# Designing a minibinder against a bacterial four helix bundle protein

The target is a bacterial four helix bundle protein.

Target sequence: MLNVECGMEKGSPEKYKDFVFDFEKLDVYQLALKFIHKLITLVKNLPTELRLSLGNNLVRAGMSIVNNIAEGSGKKSPKEKRRYYGTSLDSARECIPTITVVHGEGHITDEYRDELRGDCLEICNKMAKLIQSVEMTFNITH

Starting binder sequence: SPDIDIDLSGLDPDEQVEKALKAIIKELLKLVKKGEAKSKKEIKKAFEDLVEEYFDALGIKESDNEDFIANVLDVAVQELAPDN

Structure prediction before any mutation:
């Protein structure tokens, strides 16, 4: 119970220092965060003309992955959860054409292209499973 | 007590987890219908207990399914709990 000797409760930012949102606990969210950091680094190393075109598009798609996981996690409706998670999956696929072009223009190695494509595949697979979990649970409870 | 006689033969690890979770959700639904878990907190606890019990009984140790399991819990709690 509160100590009311001076009518003050010691509030502190420290009571929230370890707080994490539910979506932050998802492995796919953490994977997507690591992925967007790789994309930002890649874009910083592109020539200016490609950065303003291909780079902007790549970062937008990468951020869409992360944002739609966070939003889908917070939706109460299974239909809305599926919609946001589906958008995240689509955004991961959207990165592939741009990565392909950047590699074809000689701006990343074969090995780094394969790493980024592997990250995309893992995100896609995990998002598909997340969508499946929504559908499975809803179907059994209804 | 729940029936944990579930045949997992021929299933890959993801299929094993999915089959176990289907049985867990069905058992959770029974508990809710009997009034043995009423609040979101109670339903969450019951689900977590069932996962531990079923996975131990079935020998399931796969951790690569944490997101799947967490989302099953989230959806199940929202679908089964009274929301007033």
């Amino acid at each position: 119970m509160l100590n009311v000797e001076c009518g003050m409760e010691k509030g502190s930012p420290e009571k929230y220092k370890d707080f994490v949102f539910d979506f932050e606990k998802l492995d796919v969210y953490q994977l997507a965060l690591k992925f967007i950091h790789k994309l930002i680094t890649l874009v910083k190393n592109l020539p200016t003309e490609l950065r303003l075109s291909l780079g902007n598009n790549l970062v937008r798609a990468g951020m869409s992955i992360v944002n739609n996981i966070a939003e889908g996690s917070g939706k109460k409706s299974p239909k809305e959860k599926r919609r946001y998670y589906g958008t995240s999956l689509d955004s991961a696929r959207e990165c592939i054409p741009t990565i392909t072009v950047v590699h074809g223009e000689g701006h990343i190695t074969d090995e780094y292209r394969d790493e980024l494509r592997g990250d995309c595949l893992e995100i896609c697979n995990k998002m598909a499973k997340l969508i499946q979990s929504v559908e499975m649970t809803f179907n059994i409870t209804h | 007590s729940p029936d944990i006689d579930i045949d997992l033969s021929g299933l890959d690890p993801d299929e094993q987890v999915e089959k176990a979770l289907k049985a867990i959700i069905k058992e959770l639904l029974k508990l809710v219908k009997k009034g043995e878990a009423k609040s979101k907190k109670e339903i969450k606890k019951a689900f977590e207990d069932l996962v531990e019990e079923y996975f131990d009984a079935l020998g399931i140790k796969e951790s690569d399914n944490e997101d799947f399991i967490a989302n099953v819990l989230d959806v199940a709690v929202q679908e089964l709990a009274p929301d007033n």

All structures and binding effects here are model predictions, and experiments might show something different.

## Variant 1: D67->H

Binder D67, in helix 3, lies against target L26 and D27 and hydrogen bonds to the backbone of D27 and V28, despite sharing D27's negative charge. Under D67->H, interaction with the target is predicted to be disfavoured relative to the starting design, which stays the incumbent.

H67 touches target L26 and L130 and removes the like-charge pairing, but the backbone hydrogen bonds vanish. A short carboxylate is a good partner for backbone NH groups, and those bonds probably outweigh the repulsion.

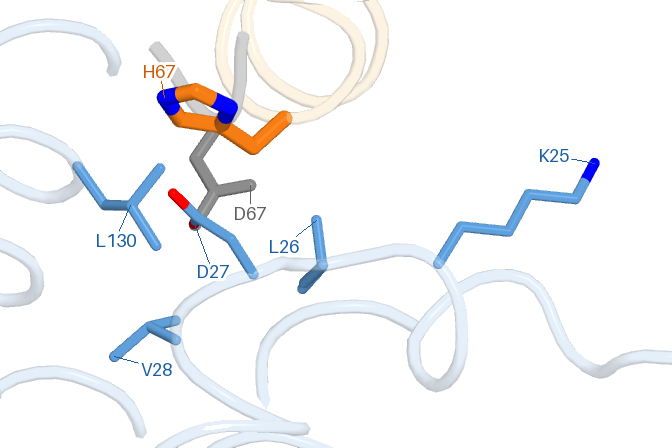
D67->H near target L26, D27, V28 and L130, with the old side chain in gray, the new one in orange and target residues in blue. Each close-up shows one of several predicted models, with close polar atoms joined by dashes; the text goes by what most predictions agree on, which may be fewer bonds.

## Variant 2: N65->Q and V72->Q

Binder N65, in a loop, hydrogen bonds to target K129, while V72 in helix 3 rests against target S133. Should the binder carry both changes, its predicted affinity falls, so neither is kept.

Q65 finds no lasting partner. Q72 hydrogen bonds to target T137 and, through backbone, to S133, but binder D14 loses its salt bridge to K129 as E18 gains one, and binder I25 leaves T137. The longer side chains may unsettle their neighbours, though either could be responsible.

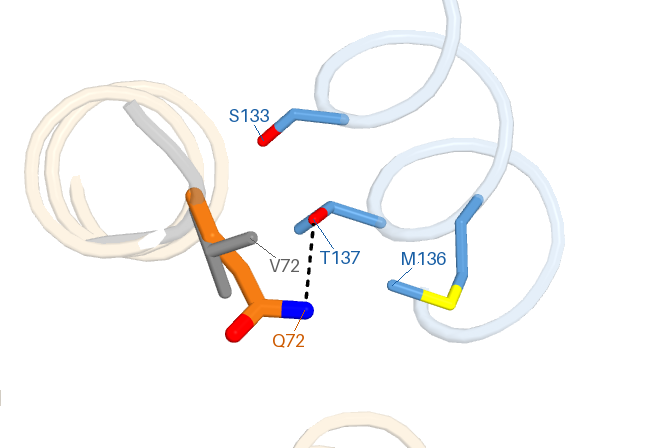
V72->Q with target S133, M136 and T137.

## Variant 3: K22->L and D74->E

Binder K22, in helix 1, lies across target M136 and I140, and D74 in helix 3 forms a salt bridge with target K81. After these changes, the binder shows a large predicted loss in affinity relative to the incumbent.

L22 reaches only M136. E74 keeps the salt bridge but comes close to the target's negatively charged D22, and binder N71 loses its hydrogen bond to the target's L130 backbone. Both the shorter reach at position 22 and the new repulsion are plausible costs.

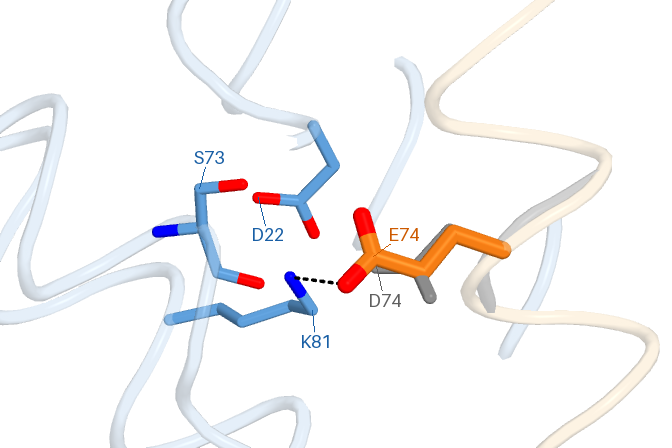
D74->E with target D22, S73 and K81.

## Variant 4: E18->W and K22->V

In binder helix 1, E18 hydrogen bonds to target Q132 and touches M136, while K22 covers M136 and I140. It would seem that this pair of changes leaves predicted affinity lower.

W18 lies against Q132 and M136 without the hydrogen bond, V22 retains the lysine's partners, and binder F68 loses touch with Q132. Trading a polar bond for bulk may be the cost, although the valine could also contribute.

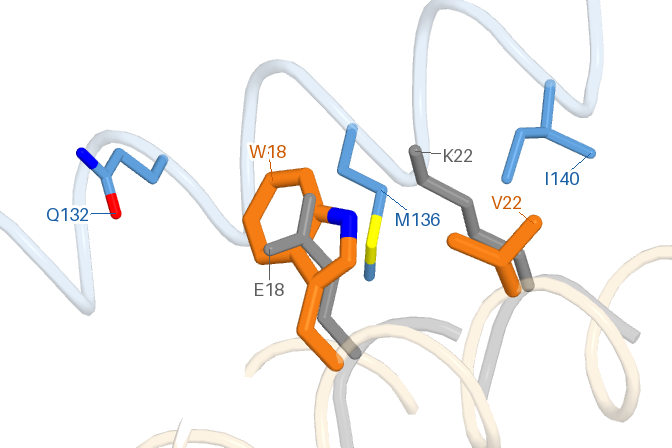
E18->W and K22->V with target Q132, M136 and I140.

## Variant 5: L21->F

Binder L21, in helix 1, only grazes target M136. Once L21->F is made, binding is expected to decrease relative to the incumbent.

F21 does settle against M136, but binder E18 loses that same contact, N65 loses its bond to target K129, and F68 parts from target Q132. The ring appears to gain its place at its neighbours' expense.

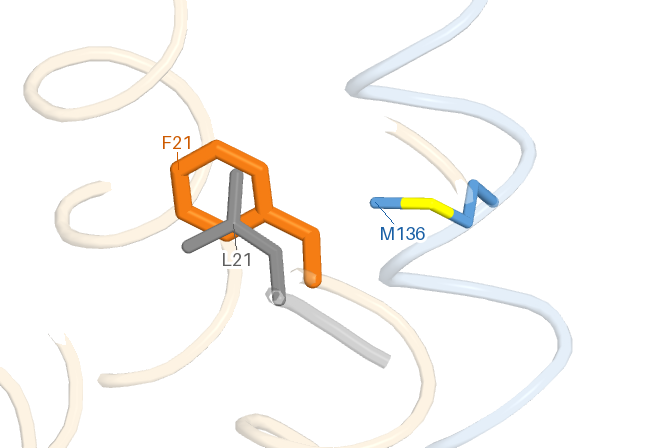
L21->F beside target M136.

## Variant 6: V75->I and Q78->E

In binder helix 3, V75 nestles among target K81, V134 and T137, and Q78 leans on target K76. Together, the substitutions reduce predicted affinity.

Both new residues keep the old partners, so the contacts do not explain the loss. Isoleucine might crowd a site that valine already fills, but that remains a guess.

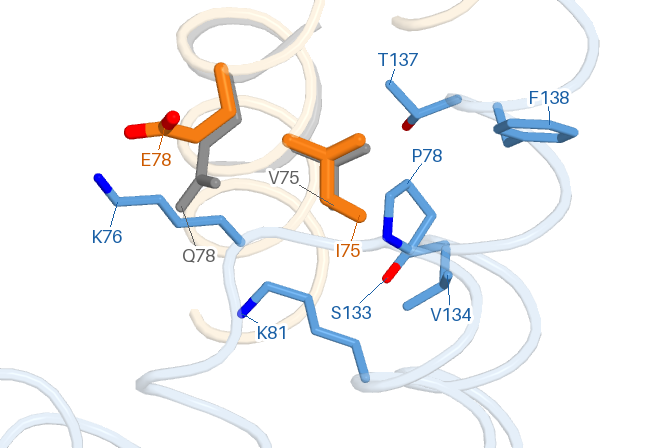
V75->I and Q78->E with target K76, K81, V134 and T137.

## Variant 7: D67->E and N71->D

Binder D67 holds the backbone of target D27 and V28. One helical turn along, N71 touches target L130 and hydrogen bonds to its backbone and to S133. Under this variant, interaction with the target is predicted to be strongly disfavoured.

E67 forms a salt bridge with target K126 and gives up the backbone bonds. D71 still touches L130 but makes no hydrogen bonds, and binder D74 loses its bridge to target K81. A charge left unpaired against leucine is probably costly, as is the lost grip on the backbone.

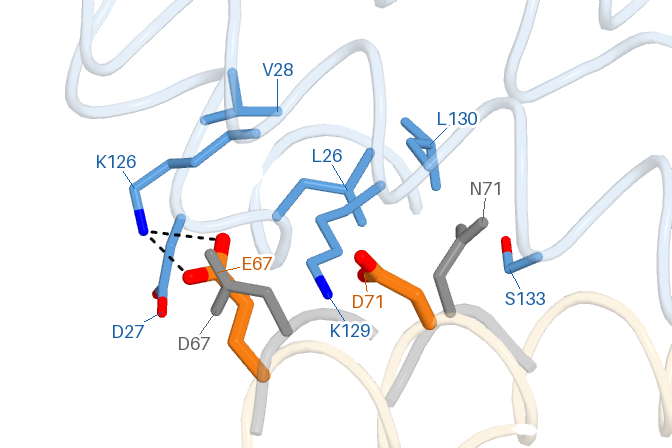
D67->E and N71->D near target D27, V28, K126, L130 and S133, with the old binder laid onto the new pose.

## Variant 8: I25->N and D64->M

Binder I25, in helix 1, sits against target T137 and I140, while the loop residue D64 forms a salt bridge with target K126. Should the binder carry both changes, its predicted affinity falls sharply.

The model cannot place this binder reliably, so no new contacts can be read. Losing a hydrophobic anchor is a plausible cause, but a salt-bridging residue is removed at the same time.

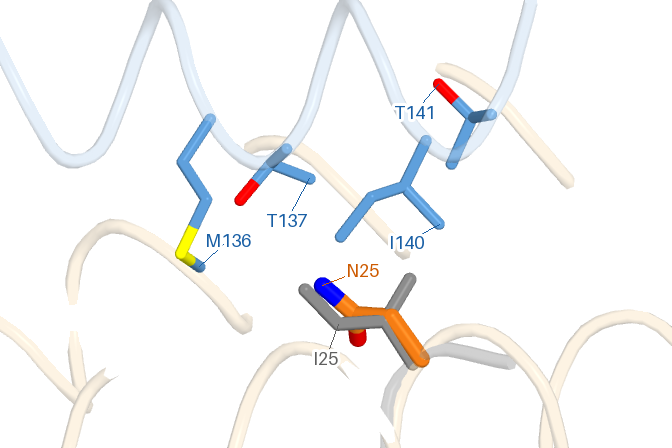
I25->N with target M136, T137, I140 and T141.

## Variant 9: Q78->W

Binder Q78 touches target K76 from helix 3. After Q78->W, the binder shows a predicted loss in affinity relative to the incumbent.

W78 spreads over target K76, S77 and P78, so the loss is not explained by missing contacts. This largely polar patch may offer too little burial to suit a big aromatic ring.

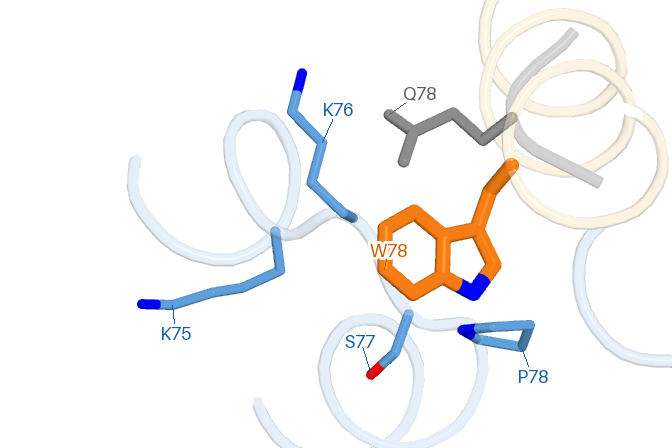
Q78->W with target K75, K76, S77 and P78.

## Variant 10: E79->D

Binder E79, in helix 3, lies along target F138, T141 and H142 and hydrogen bonds to H142. It would seem that E79->D leaves predicted affinity much lower.

D79 hydrogen bonds to both T141 and H142 but no longer rests against F138 or H142. Since the charge is unchanged, length is the likely issue: glutamate's extra methylene provides nonpolar contact that an added hydrogen bond apparently cannot replace.

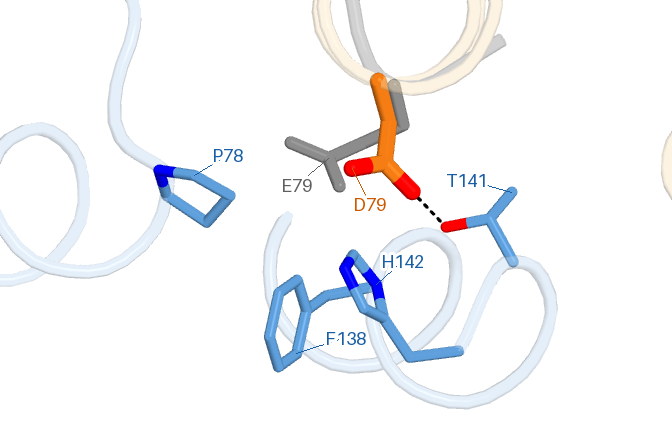
E79->D with target P78, F138, T141 and H142.

## Variant 11: D67->E and L80->F

Binder D67 bonds to the backbone of target D27 and V28, and L80 in helix 3 touches target T141. Once both changes are made, binding is expected to decrease steeply relative to the incumbent.

E67 again exchanges the backbone bonds for a salt bridge to target K126, while F80 finds no partner beyond T141. Phenylalanine may share the blame, but every replacement tried for D67 loses those bonds and fares worse, suggesting that aspartate's geometry matters.

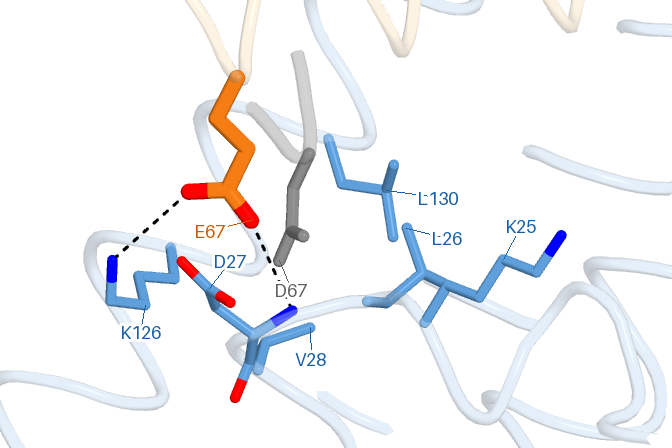
D67->E with target L26, D27, V28 and K126.

## Variant 12: V72->A and Q78->E

In binder helix 3, V72 rests against target S133 and Q78 against target K76. Together, the substitutions enhance predicted affinity, and this variant becomes the incumbent.

A72 and binder F68 now make backbone hydrogen bonds with S133, and binder N71 also settles against it, though E79 loses its bond to target H142. These S133 contacts also appear in variant 2, so they are not sufficient alone. Alanine may let the helix sit closer without the bulk of glutamine. E78 stays against K76, where its charge is complementary, but neither change can be credited separately.

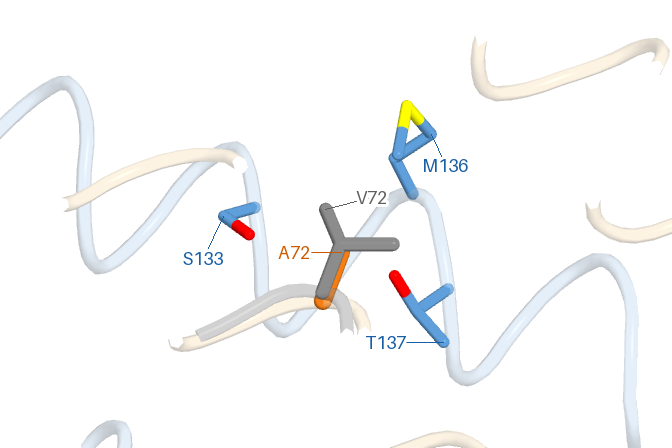
V72->A with target S133, M136 and T137.

## Variant 13: N71->V

In the incumbent, binder N71 touches target L130 and S133, hydrogen bonding to the backbone of the first and to the second. Under N71->V, interaction with the target is predicted to be favoured, and V71 joins A72 and E78 in the new incumbent.

Valine gives up the hydrogen bonds but fits among target Y85, L130, S133 and V134, and binder E18 regains contact with target M136. The site is largely nonpolar, so hydrophobic burial probably pays better than a buried amide. That reading also fits the poor result with aspartate in variant 7.

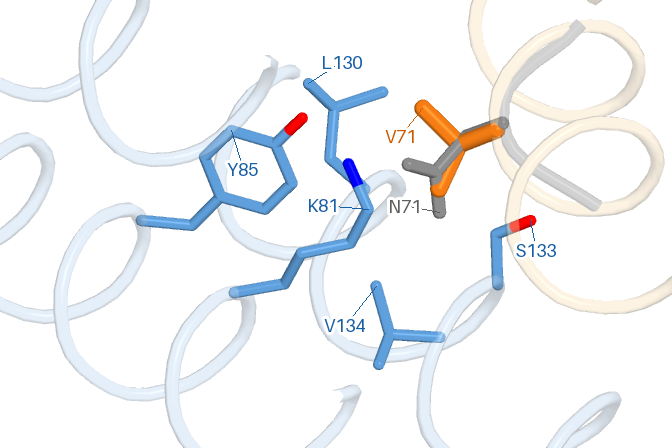
N71->V with target Y85, L130, S133 and V134.

## Variant 14: K22->L and A76->M

Binder K22 spans target M136 and I140, while A76 in helix 3 just brushes target T137. Should the binder carry both changes, its predicted affinity falls sharply, so the incumbent stands.

L22 keeps both partners this time, and M76 only skims T137 and T141. Binder E79 shifts from target T141 to H142. These modest differences do not account for so large a loss. Every variant replacing K22 fares worse, but always with a second change present.

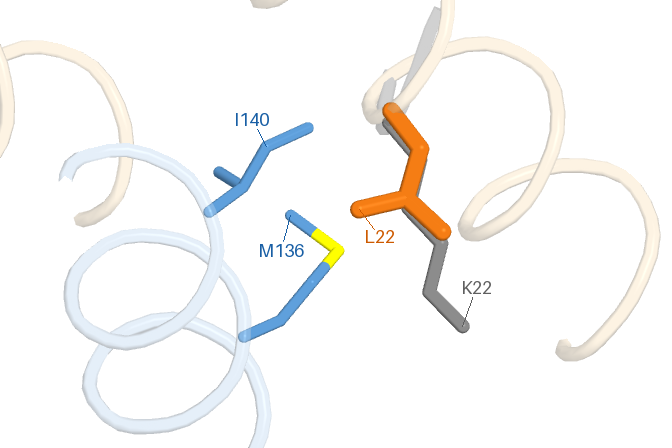
K22->L with target M136 and I140.

## Variant 15: A76->G and E78->Q

Binder A76 lies at the edge of contact with target T137, and E78 leans on target K76. After these changes, the binder shows a predicted loss in affinity relative to the incumbent.

The contacts are essentially unchanged and offer no explanation. Glycine tends to destabilise helices, and glutamine removes a negative charge beside the target's lysine, so either could matter.

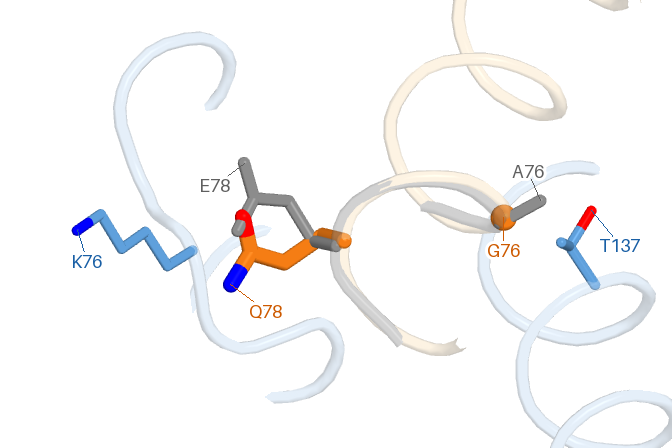
A76->G and E78->Q with target K76 and T137.

## Variant 16: D64->N

In the incumbent, binder loop residue D64 no longer bridges to target K126 and only grazes K129. It would seem that D64->N leaves predicted affinity about where it was, and the change is not adopted.

N64 is equally peripheral, and binder E18 slips off target M136. The charge at position 64 probably contributes little in this design.

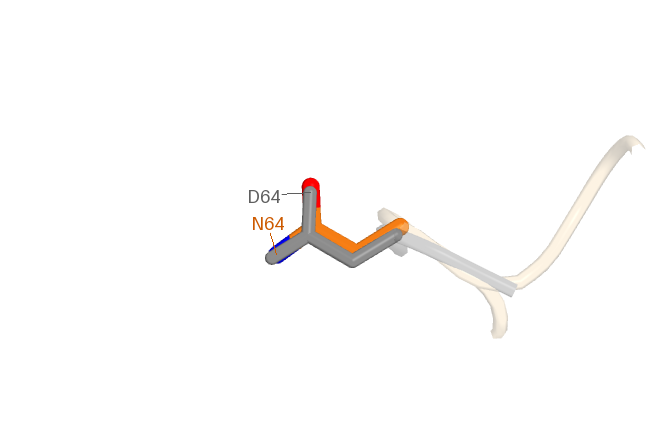
D64->N, with no target residue near enough to be drawn.

## The best design and what the target wants

The best design is variant 13, carrying N71->V, V72->A and Q78->E. Its predicted binding is far better than that of the start, and its interface is modelled with confidence.

Final binder sequence: SPDIDIDLSGLDPDEQVEKALKAIIKELLKLVKKGEAKSKKEIKKAFEDLVEEYFDALGIKESDNEDFIAVALDVAVEELAPDN

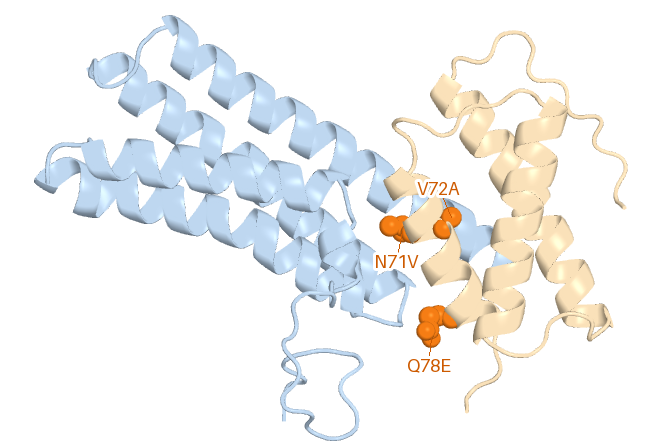
The final complex, with the target in pale blue, the binder in pale orange and the side chains that differ from the start as orange spheres.

Binder helix 3 carries most of the interface, with F68, V71 and V75 along the target helix from K129 to T137. The predictions favour a compact hydrophobe at binder position 71, facing target Y85, L130 and V134, and glutamate's full length at 79, reaching target F138. They also favour aspartate at 67, bonded to the backbone of target D27 and V28. Each of these preferences has support from a single change.

On the evidence of paired changes, the predictions favour alanine at binder position 72 beside target S133, together with glutamate at 78 beside target K76. They also support keeping binder D74 opposite target K81, valine at 75 and alanine at 76. In helix 1, binder E18, K22 and I25 cover target Q132, M136, T137 and I140, and no variant replacing them improves the prediction. Binder D14 and N65 supply polar partners for target K129.

The predictions disfavour large aromatics at binder positions 21 and 78, a shortened side chain at 79 and, less certainly, a charge at 71. Across this surface, they favour side chains of the right size and reach over those that simply add contacts or hydrogen bonds.